# Tuning a minibinder against a phage tail assembly protein

The target is a phage tail assembly protein from Sphingomonadaceae.

Target sequence: MADAAAPTADNQPQTVTITLSSPIMRGETEIRQVTLRKPKAGELRNLKVEELFNTDVNTLFVVLPRITMPTLMESDIAGLDTEDLLEFAGAVKGFFMPPAMKAAMVKALGG

Starting binder sequence: SEELLREFVESEKRHLRRIREENPEFYRAYRRFMEEYMRERGIELPDDVDLSELLTPENAEYRSNFPLFYYQYKRSR

The predicted pose of the binder on its target:
């Protein structure tokens, strides 16, 4: 079911926080957690819907810098462990999954 | 970044195999989901093929749902 804390018609952006298995070093700063927000329509300009839906690795290099906090650059993304990159891919897919398909996955998983 | 794609696909295969071994009911649930997903697209999944073998760079449609399944799996543990 939907978020128990949220009624209907919530205008706040949906966000997801990922804890990295391998922290990113940005100068003297260590990044251990990255928050993603749902992209706005303008941030999807020039991206093909099929590439977003398929969560293509190259598409992650385009989308993640636009929606991560702290902002991940291409070099940060290229250096991620593949296990962390897979989790980012899943989070992004979750923002764009059609409702009927999400319901089918939840049903299949016993939820 | 052909190399990154190949590494990513190998990571997908490895994690799906691990889920099959460690939590067969989650694996069967994902297989059931994929059977329905592909049937809606006119494709019958082979009964005798492990899903991890279908995760190849060429089979983007077969790979496209595993990241979200993996994401959900990690949060259900």
């Amino acid at each position: 079911m939907a978020d128990a804390a949220a009624p209907t018609a919530d205008n706040q952006p949906q966000t997801v926080t990922i804890t990295l298995s391998s922290p990113i070093m940005r100068g003297e700063t260590e990044i251990r957690q990255v928050t993603l927000r749902k992209p706005k329509a303008g941030e999807l300009r020039n991206l093909k819907v099929e590439e977003l839906f398929n969560t293509d690795v190259n598409t992650l290099f385009v989308v993640l810098p636009r929606i991560t906090m702290p902002t991940l650059m291409e070099s940060d993304i290229a250096g991620l462990d593949t296990e962390d990159l897979l989790e980012f891919a899943g989070a992004v897919k979750g923002f764009f999954m059609p409702p009927a398909m999400k319901a089918a996955m939840v049903k299949a998983l016993g939820g | 970044s052909e190399e990154l794609l190949r590494e990513f696909v190998e990571s997908e295969k490895r994690h799906l195999r691990r889920i099959r071994e460690e939590n067969p009911e989650f694996y069967r649930a994902y297989r059931r989901f994929m059977e329905e997903y592909m049937r809606e697209r006119g494709i019958e999944l082979p009964d005798d093929v492990d899903l991890s073998e279908l995760l190849t760079p060429e089979n983007a449609e077969y790979r496209s749902n595993f990241p979200l399944f993996y994401y959900q799996y990690k949060r259900s543990r």

Every structure and every change in binding described here is a computed prediction, not a measurement.

## 1. Arg14Ala and Phe66Leu

If I had to sum up the predicted effect of Arg14Ala with Phe66Leu, it would be "far worse". In the binder's first helix, Arg14 only grazes target Thr82, while in its third helix Phe66 rests against target Leu86. Neither replacement keeps a steady contact. Losing the aromatic ring beside a hydrophobic target residue is a plausible cause, but the paired swaps cannot be judged separately. The starting design remains the incumbent, the best design so far.

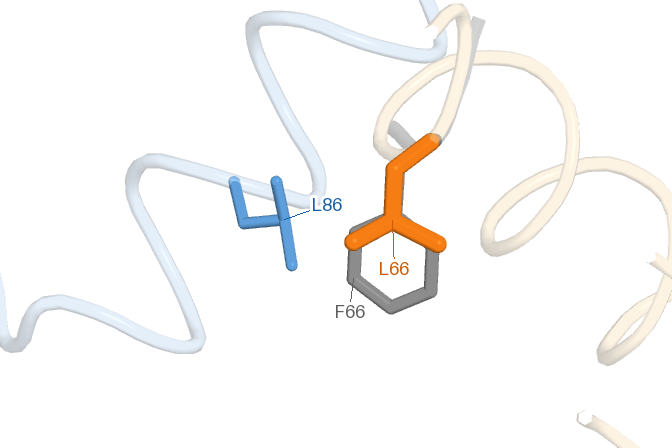
Phe66Leu beside target Leu86, with the old side chain in gray, the new one in orange and the target in blue. Here and below, any dashes link polar atoms that lie close in one sampled model; some don't hold up in repeat predictions, and the text doesn't count them.

## 2. Pro67Asn

Grafting Pro67Asn onto the incumbent improves its predicted grip on the target. Both side chains sit in helix 3 against target Leu86 and Ala89. Nearby, binder Arg63 gains a salt bridge to target Asp56, and binder Ser64 trades a backbone hydrogen bond to target Lys93 for a side-chain one. Proline strains a helix, so removing it may let these neighbors settle more favorably. Asn67 is carried forward.

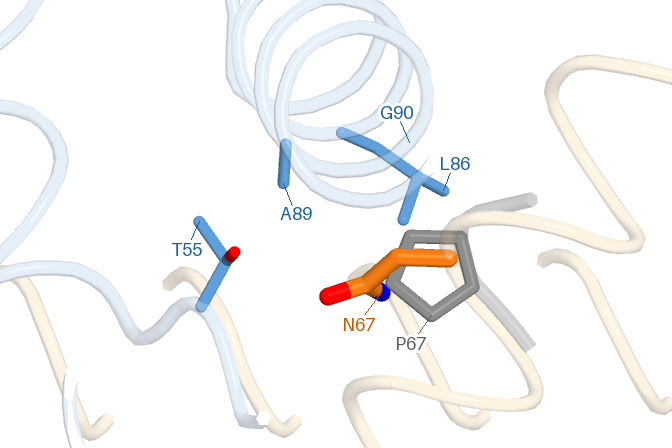
Pro67Asn among target Thr55, Leu86, Ala89 and Gly90.

## 3. Arg63Ile

With Arg63Ile, the binder is expected to bind the target far less avidly. Arg63 reaches from helix 3 to pair with Asp56 in a target loop, whereas the shorter, uncharged isoleucine finds no lasting partner. Helix 1 also shifts its contacts: binder Leu4 leaves target Val57 and Phe61, and binder Phe8 leaves target Leu85. The cost probably reflects both the missing charge pair and this lost hydrophobic contact. Arg63 stays.

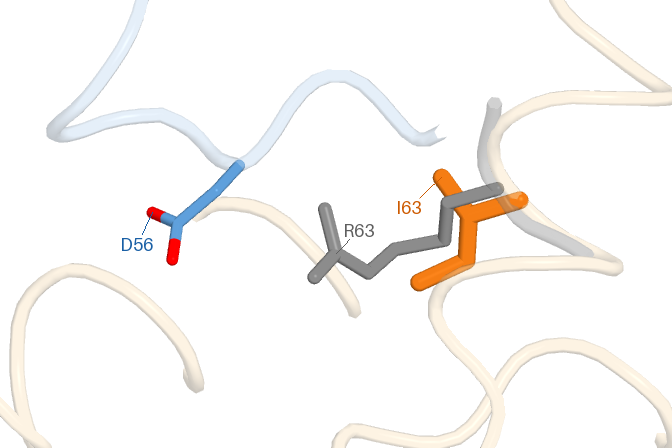
Arg63Ile next to target Asp56.

## 4. Phe26Asp and Leu68Tyr

The combined Phe26Asp and Leu68Tyr change seems to help predicted binding. In helix 3, Leu68 touches target Lys93, Met97 and Met105; tyrosine keeps these and extends to Gly94 and Lys102. A broad ring suits a surface made of flexible methionines, lysine stems and the room left by a glycine.

In helix 2, Asp26 gives up most of phenylalanine's contact with target Leu109. That makes tyrosine the likelier source of the gain, although this variant does not isolate it. Both swaps join the incumbent.

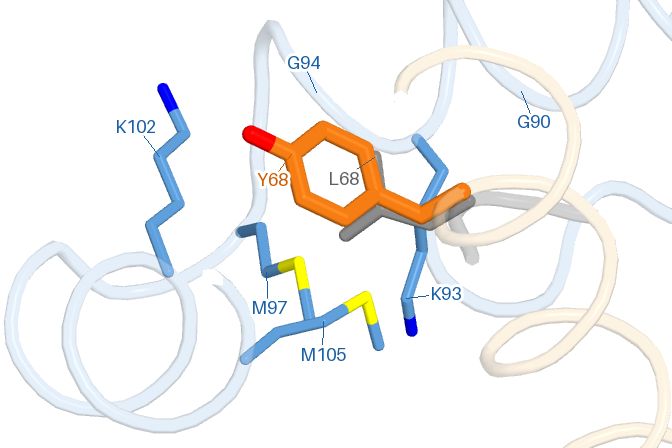
Leu68Tyr with target Gly90, Lys93, Gly94, Met97, Lys102 and Met105.

## 5. Arg14Leu and Tyr30His

Predicted binding strength for the Arg14Leu and Tyr30His variant is far lower than for the incumbent. Beforehand, Arg14 in helix 1 just brushes target Thr82, and Tyr30 in helix 2 just brushes target Met105. The variant cannot be placed reliably on the target, so there are no new contacts to read, and the faint old ones do not explain so large a drop. Neither swap is kept.

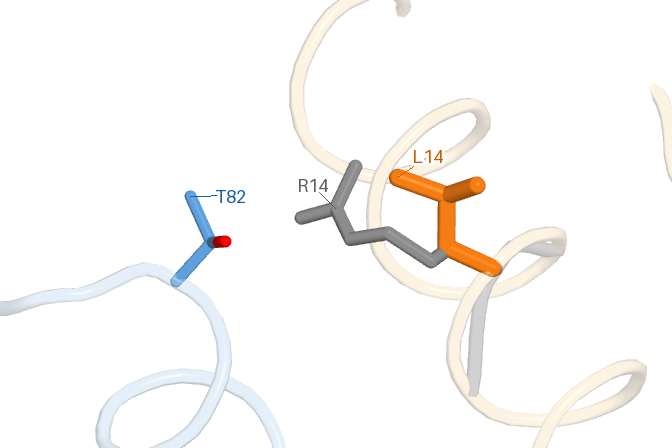
Arg14Leu near target Thr82, with the variant laid onto the earlier design's pose.

## 6. Lys74Tyr and Arg75Leu

In short, the prediction for Lys74Tyr with Arg75Leu is "much worse". At the end of helix 3, Lys74 forms a salt bridge with target Glu83, and Arg75 donates a hydrogen bond to the backbone of target Thr17. Tyr74 merely skims target Glu87, and Leu75 holds nothing consistently. This acidic part of the target appears to favor long, positively charged side chains, and the incumbent retains both.

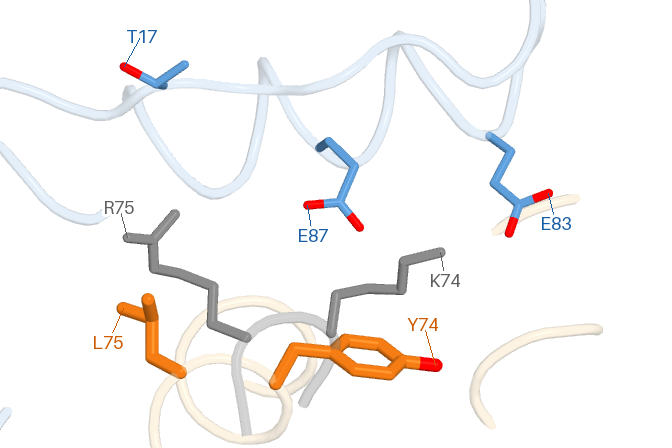
Lys74Tyr and Arg75Leu facing target Thr17, Glu83 and Glu87.

## 7. Ala60Arg and Tyr70Phe

Adding Ala60Arg and Tyr70Phe to the incumbent tightens its modelled grip. Both lie in helix 3. Where alanine hardly reaches target Asn54, Arg60 lies against it and forms a salt bridge with target Glu51. Phe70 gives up tyrosine's hydrogen bond to target Glu83, but its ring still meets Glu83 and Leu86 and now touches Glu87 too.

The hydroxyl therefore looks dispensable, though the gain could come from either swap. Both are carried forward.

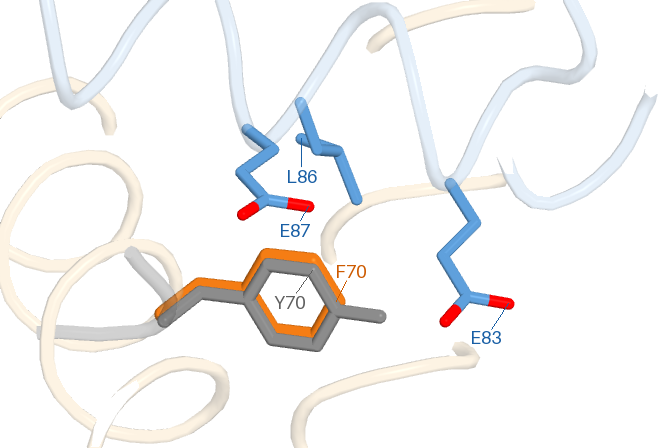
Tyr70Phe against target Glu83, Leu86 and Glu87.

## 8. Tyr68Ser and Phe70Val

With Tyr68Ser and Phe70Val, the binder is predicted to hold the target far more weakly. These helix 3 rings cover different patches of the target: Tyr68 meets Gly94, Met97, Lys102 and Met105, while Phe70 meets Glu83, Leu86 and Glu87. With both gone, no dependable binding arrangement emerges. Serine and valine are presumably too small to fill the same space, and the incumbent stands.

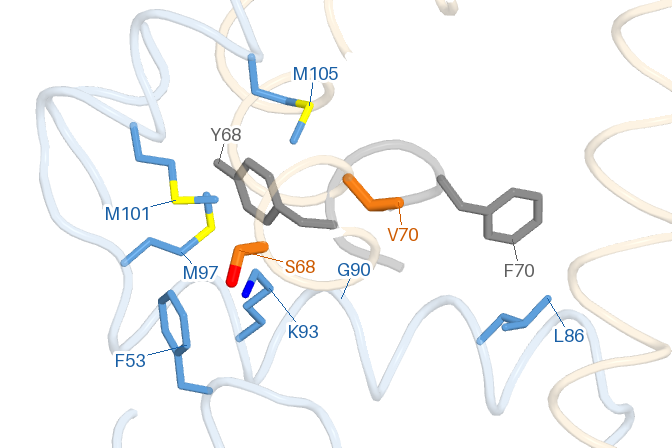
Tyr68Ser and Phe70Val laid onto the earlier design's pose, near target residues including Leu86, Met97 and Met105.

## 9. Asp26Phe and Ser64Tyr

The Asp26Phe and Ser64Tyr pair seems to hurt computed binding. Binder position 26 contacts target Leu109 with either side chain. In helix 3, Ser64 nestles against target Asn54, Thr55 and Lys93 and hydrogen-bonds to the lysine. Tyrosine instead lies against target Phe53, Lys93 and Met97, bonding to the Lys93 backbone.

Meanwhile, polar links vanish between binder Ser11 and target Thr82, binder Arg60 and target Glu51, and binder Asn67 and target Thr55. The bulky ring may be disturbing the fit around it. Both swaps are dropped.

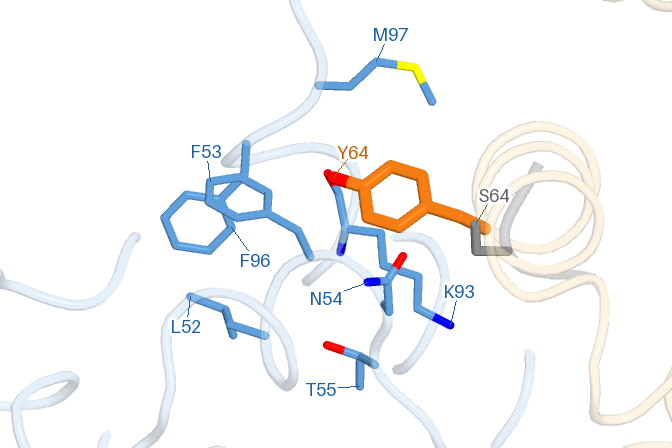
Ser64Tyr among target residues including Phe53, Asn54, Thr55, Lys93 and Met97.

## 10. Ser11Gly

Computed binding strength for the Ser11Gly variant is about level with the incumbent's. Serine in helix 1 touches and hydrogen-bonds to target Thr82, whereas glycine makes only a glancing contact with target Leu86. Binder His15 picks up a hydrogen bond to that same threonine, which may offset the loss. With no clear gain, Ser11 stays.

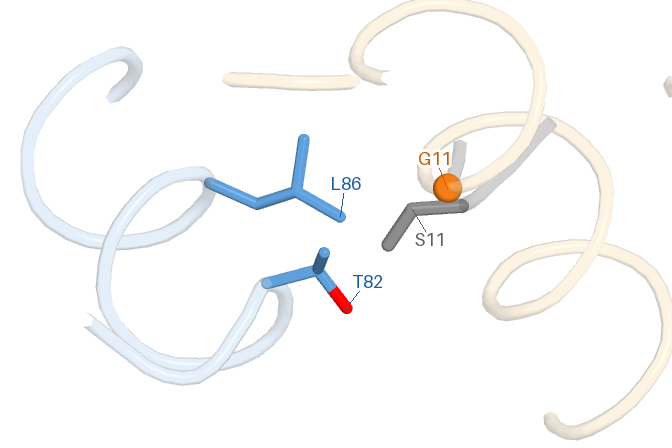
Ser11Gly near target Thr82 and Leu86.

## 11. Leu4Arg and Ser64Trp

In a word, the prediction for Leu4Arg with Ser64Trp is "worse". Arg4 in helix 1 preserves leucine's contacts with target Val57 and Phe61 and adds a hydrogen bond to target Asn58. Trp64 spreads over target Phe53, Lys93, Phe96, Met97 and Pro98, but gives up serine's hydrogen bond and its contacts with target Asn54 and Thr55.

As with Tyr64, the salt bridge from binder Arg60 to target Glu51 disappears. The repetition suggests that large rings fit poorly at position 64, though neither is tried alone. The incumbent is unchanged.

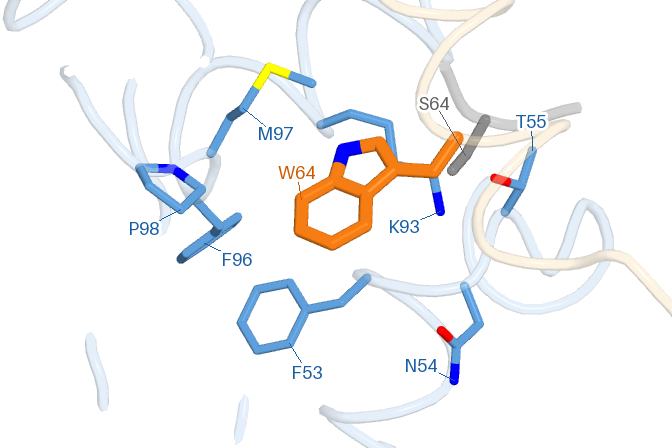
Ser64Trp with target Phe53, Asn54, Thr55, Lys93, Phe96, Met97 and Pro98.

## 12. Tyr68Leu

Grafting Tyr68Leu onto the incumbent greatly loosens its predicted grip. Without the ring that spans target Gly94, Met97, Lys102 and Met105, the binder has no trustworthy placement. This lone swap shows how heavily the incumbent depends on Tyr68, which is retained. The starting design does dock with leucine here, so the size of the penalty probably depends on the other swaps made since.

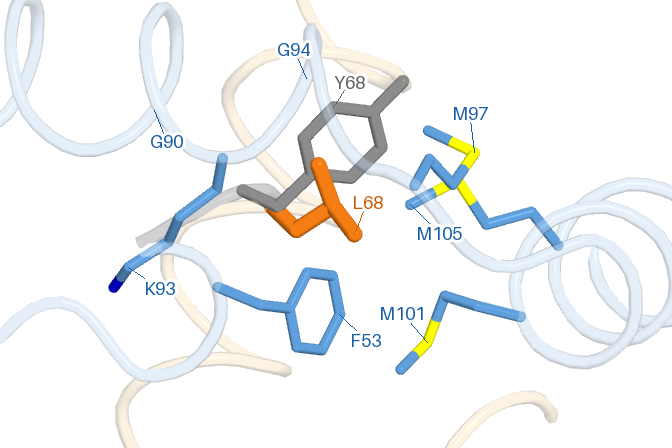
Tyr68Leu amid target residues including Lys93, Gly94, Met97 and Met105.

## 13. Phe33Leu and Arg60Tyr

With Phe33Leu and Arg60Tyr, the binder is expected to bind much less avidly. Phe33 in helix 2 leans on target Ala104 and Met105, and the smaller leucine sustains no contact. Tyr60 cannot replace arginine's salt bridge to target Glu51 and scarcely meets target Asn54. A hydrophobic contact and a charge pair are lost together, so either could be responsible. Neither swap is adopted.

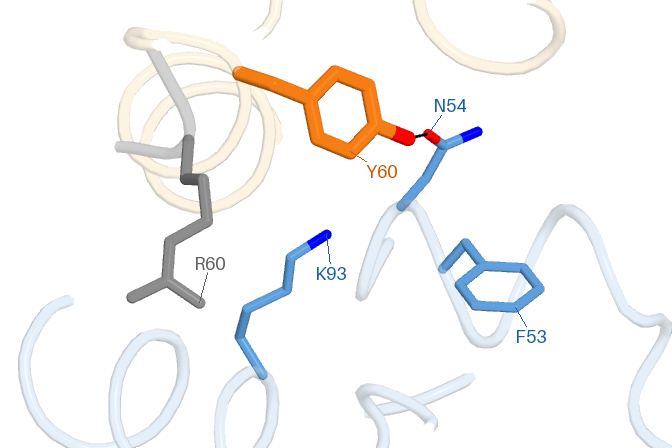
Arg60Tyr near target Phe53, Asn54 and Lys93, with the old binder laid onto the new pose.

## 14. Phe33Trp

The Phe33Trp change seems to do next to nothing to predicted binding. Tryptophan keeps the contacts with target Ala104 and Met105 and also reaches Met101, while binder Lys74 loses its salt bridge to target Glu87. This methionine-rich target helix apparently accommodates a larger aromatic ring without rewarding it. Phe33 remains.

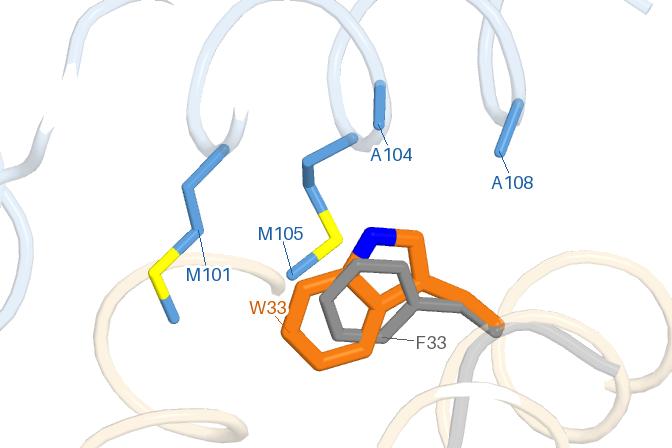
Phe33Trp against target Met101, Ala104, Met105 and Ala108.

## 15. Glu12Gln and Arg60Pro

Modelled binding strength for the Glu12Gln and Arg60Pro variant roughly matches the incumbent's. In helix 1, Gln12 settles against target Leu86, which glutamate only grazes. Pro60 loses the salt bridge to target Glu51 and most of the contact with target Asn54.

Either that bridge matters little or glutamine compensates for it. The first reading would point to Phe33Leu as the main trouble in variant 13, although tyrosine and proline need not behave alike at position 60. The incumbent stays.

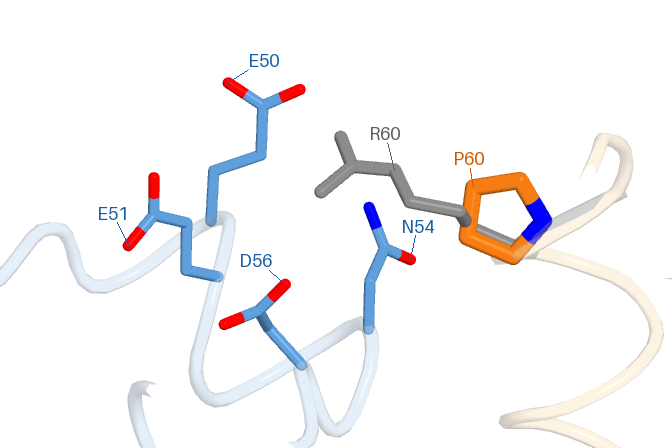
Arg60Pro beside target Glu50, Glu51, Asn54 and Asp56.

## 16. Glu12Lys

If I had to give the predicted effect of Glu12Lys one word, it would be "worse". Like glutamine, lysine makes fuller contact with target Leu86 than glutamate does. Elsewhere, binder Phe33 gains target Met101 and binder Ser64 loses target Thr55. These small shifts do not clearly explain the decline. Glu12 is kept.

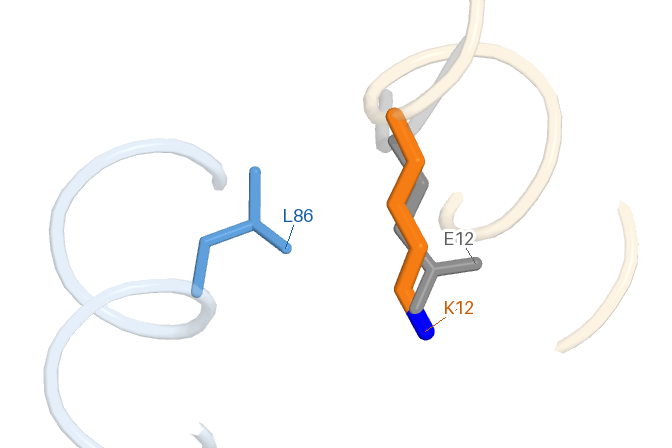
Glu12Lys next to target Leu86.

## The resulting design

The overall best is variant 7, which carries Phe26Asp, Ala60Arg, Pro67Asn, Leu68Tyr and Tyr70Phe. It is predicted to bind far better than the starting design, and its interface is modelled with confidence.

Final binder sequence: SEELLREFVESEKRHLRRIREENPEDYRAYRRFMEEYMRERGIELPDDVDLSELLTPENREYRSNFNYFFYQYKRSR

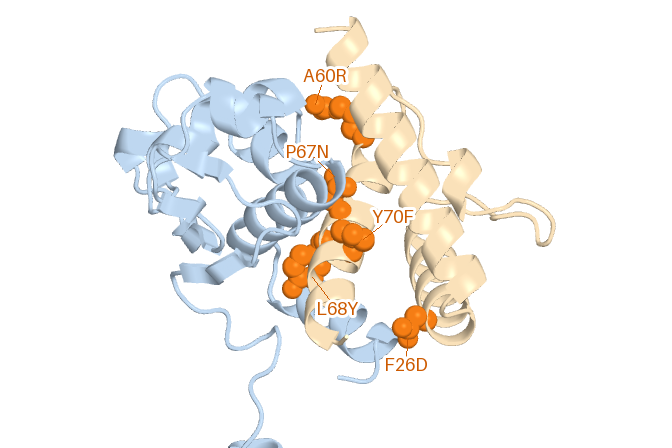
The final complex, with the target in pale blue, the binder in pale orange and the side chains that differ from the start as orange spheres.

## What this target wants from a binder

The predictions favor an interface centered on binder helix 3. The clearest preference is for tyrosine at position 68, covering target Gly94, Met97, Lys102 and Met105. Asparagine is preferred to proline at 67, and the best design sets a phenylalanine at 70 against target Glu83, Leu86 and Glu87. Around this core, the predictions favor a small polar residue at 64, arginine over isoleucine at 63, and positive side chains at 74 and 75 facing the target's glutamates.

The other helices supply hydrophobic support. Binder Leu4 and Phe8 cover the patch formed by target Val57, Phe61, Leu85 and Leu86, and either phenylalanine or tryptophan at binder position 33 suits target Ala104 and Met105. The hydrogen bond from binder Ser11 appears replaceable, as may be the salt bridge from binder Arg60.

The predictions argue against shrinking binder Tyr68 or putting lysine at 12. On the less certain evidence of paired swaps, they also discourage smaller, nonaromatic residues at 33, 66 and 70, large rings at 64, removing both charges at 74 and 75, and combining Arg14Leu with Tyr30His. Touching more of the target is not enough in itself, and added bulk seems to pay only where it preserves the surrounding fit.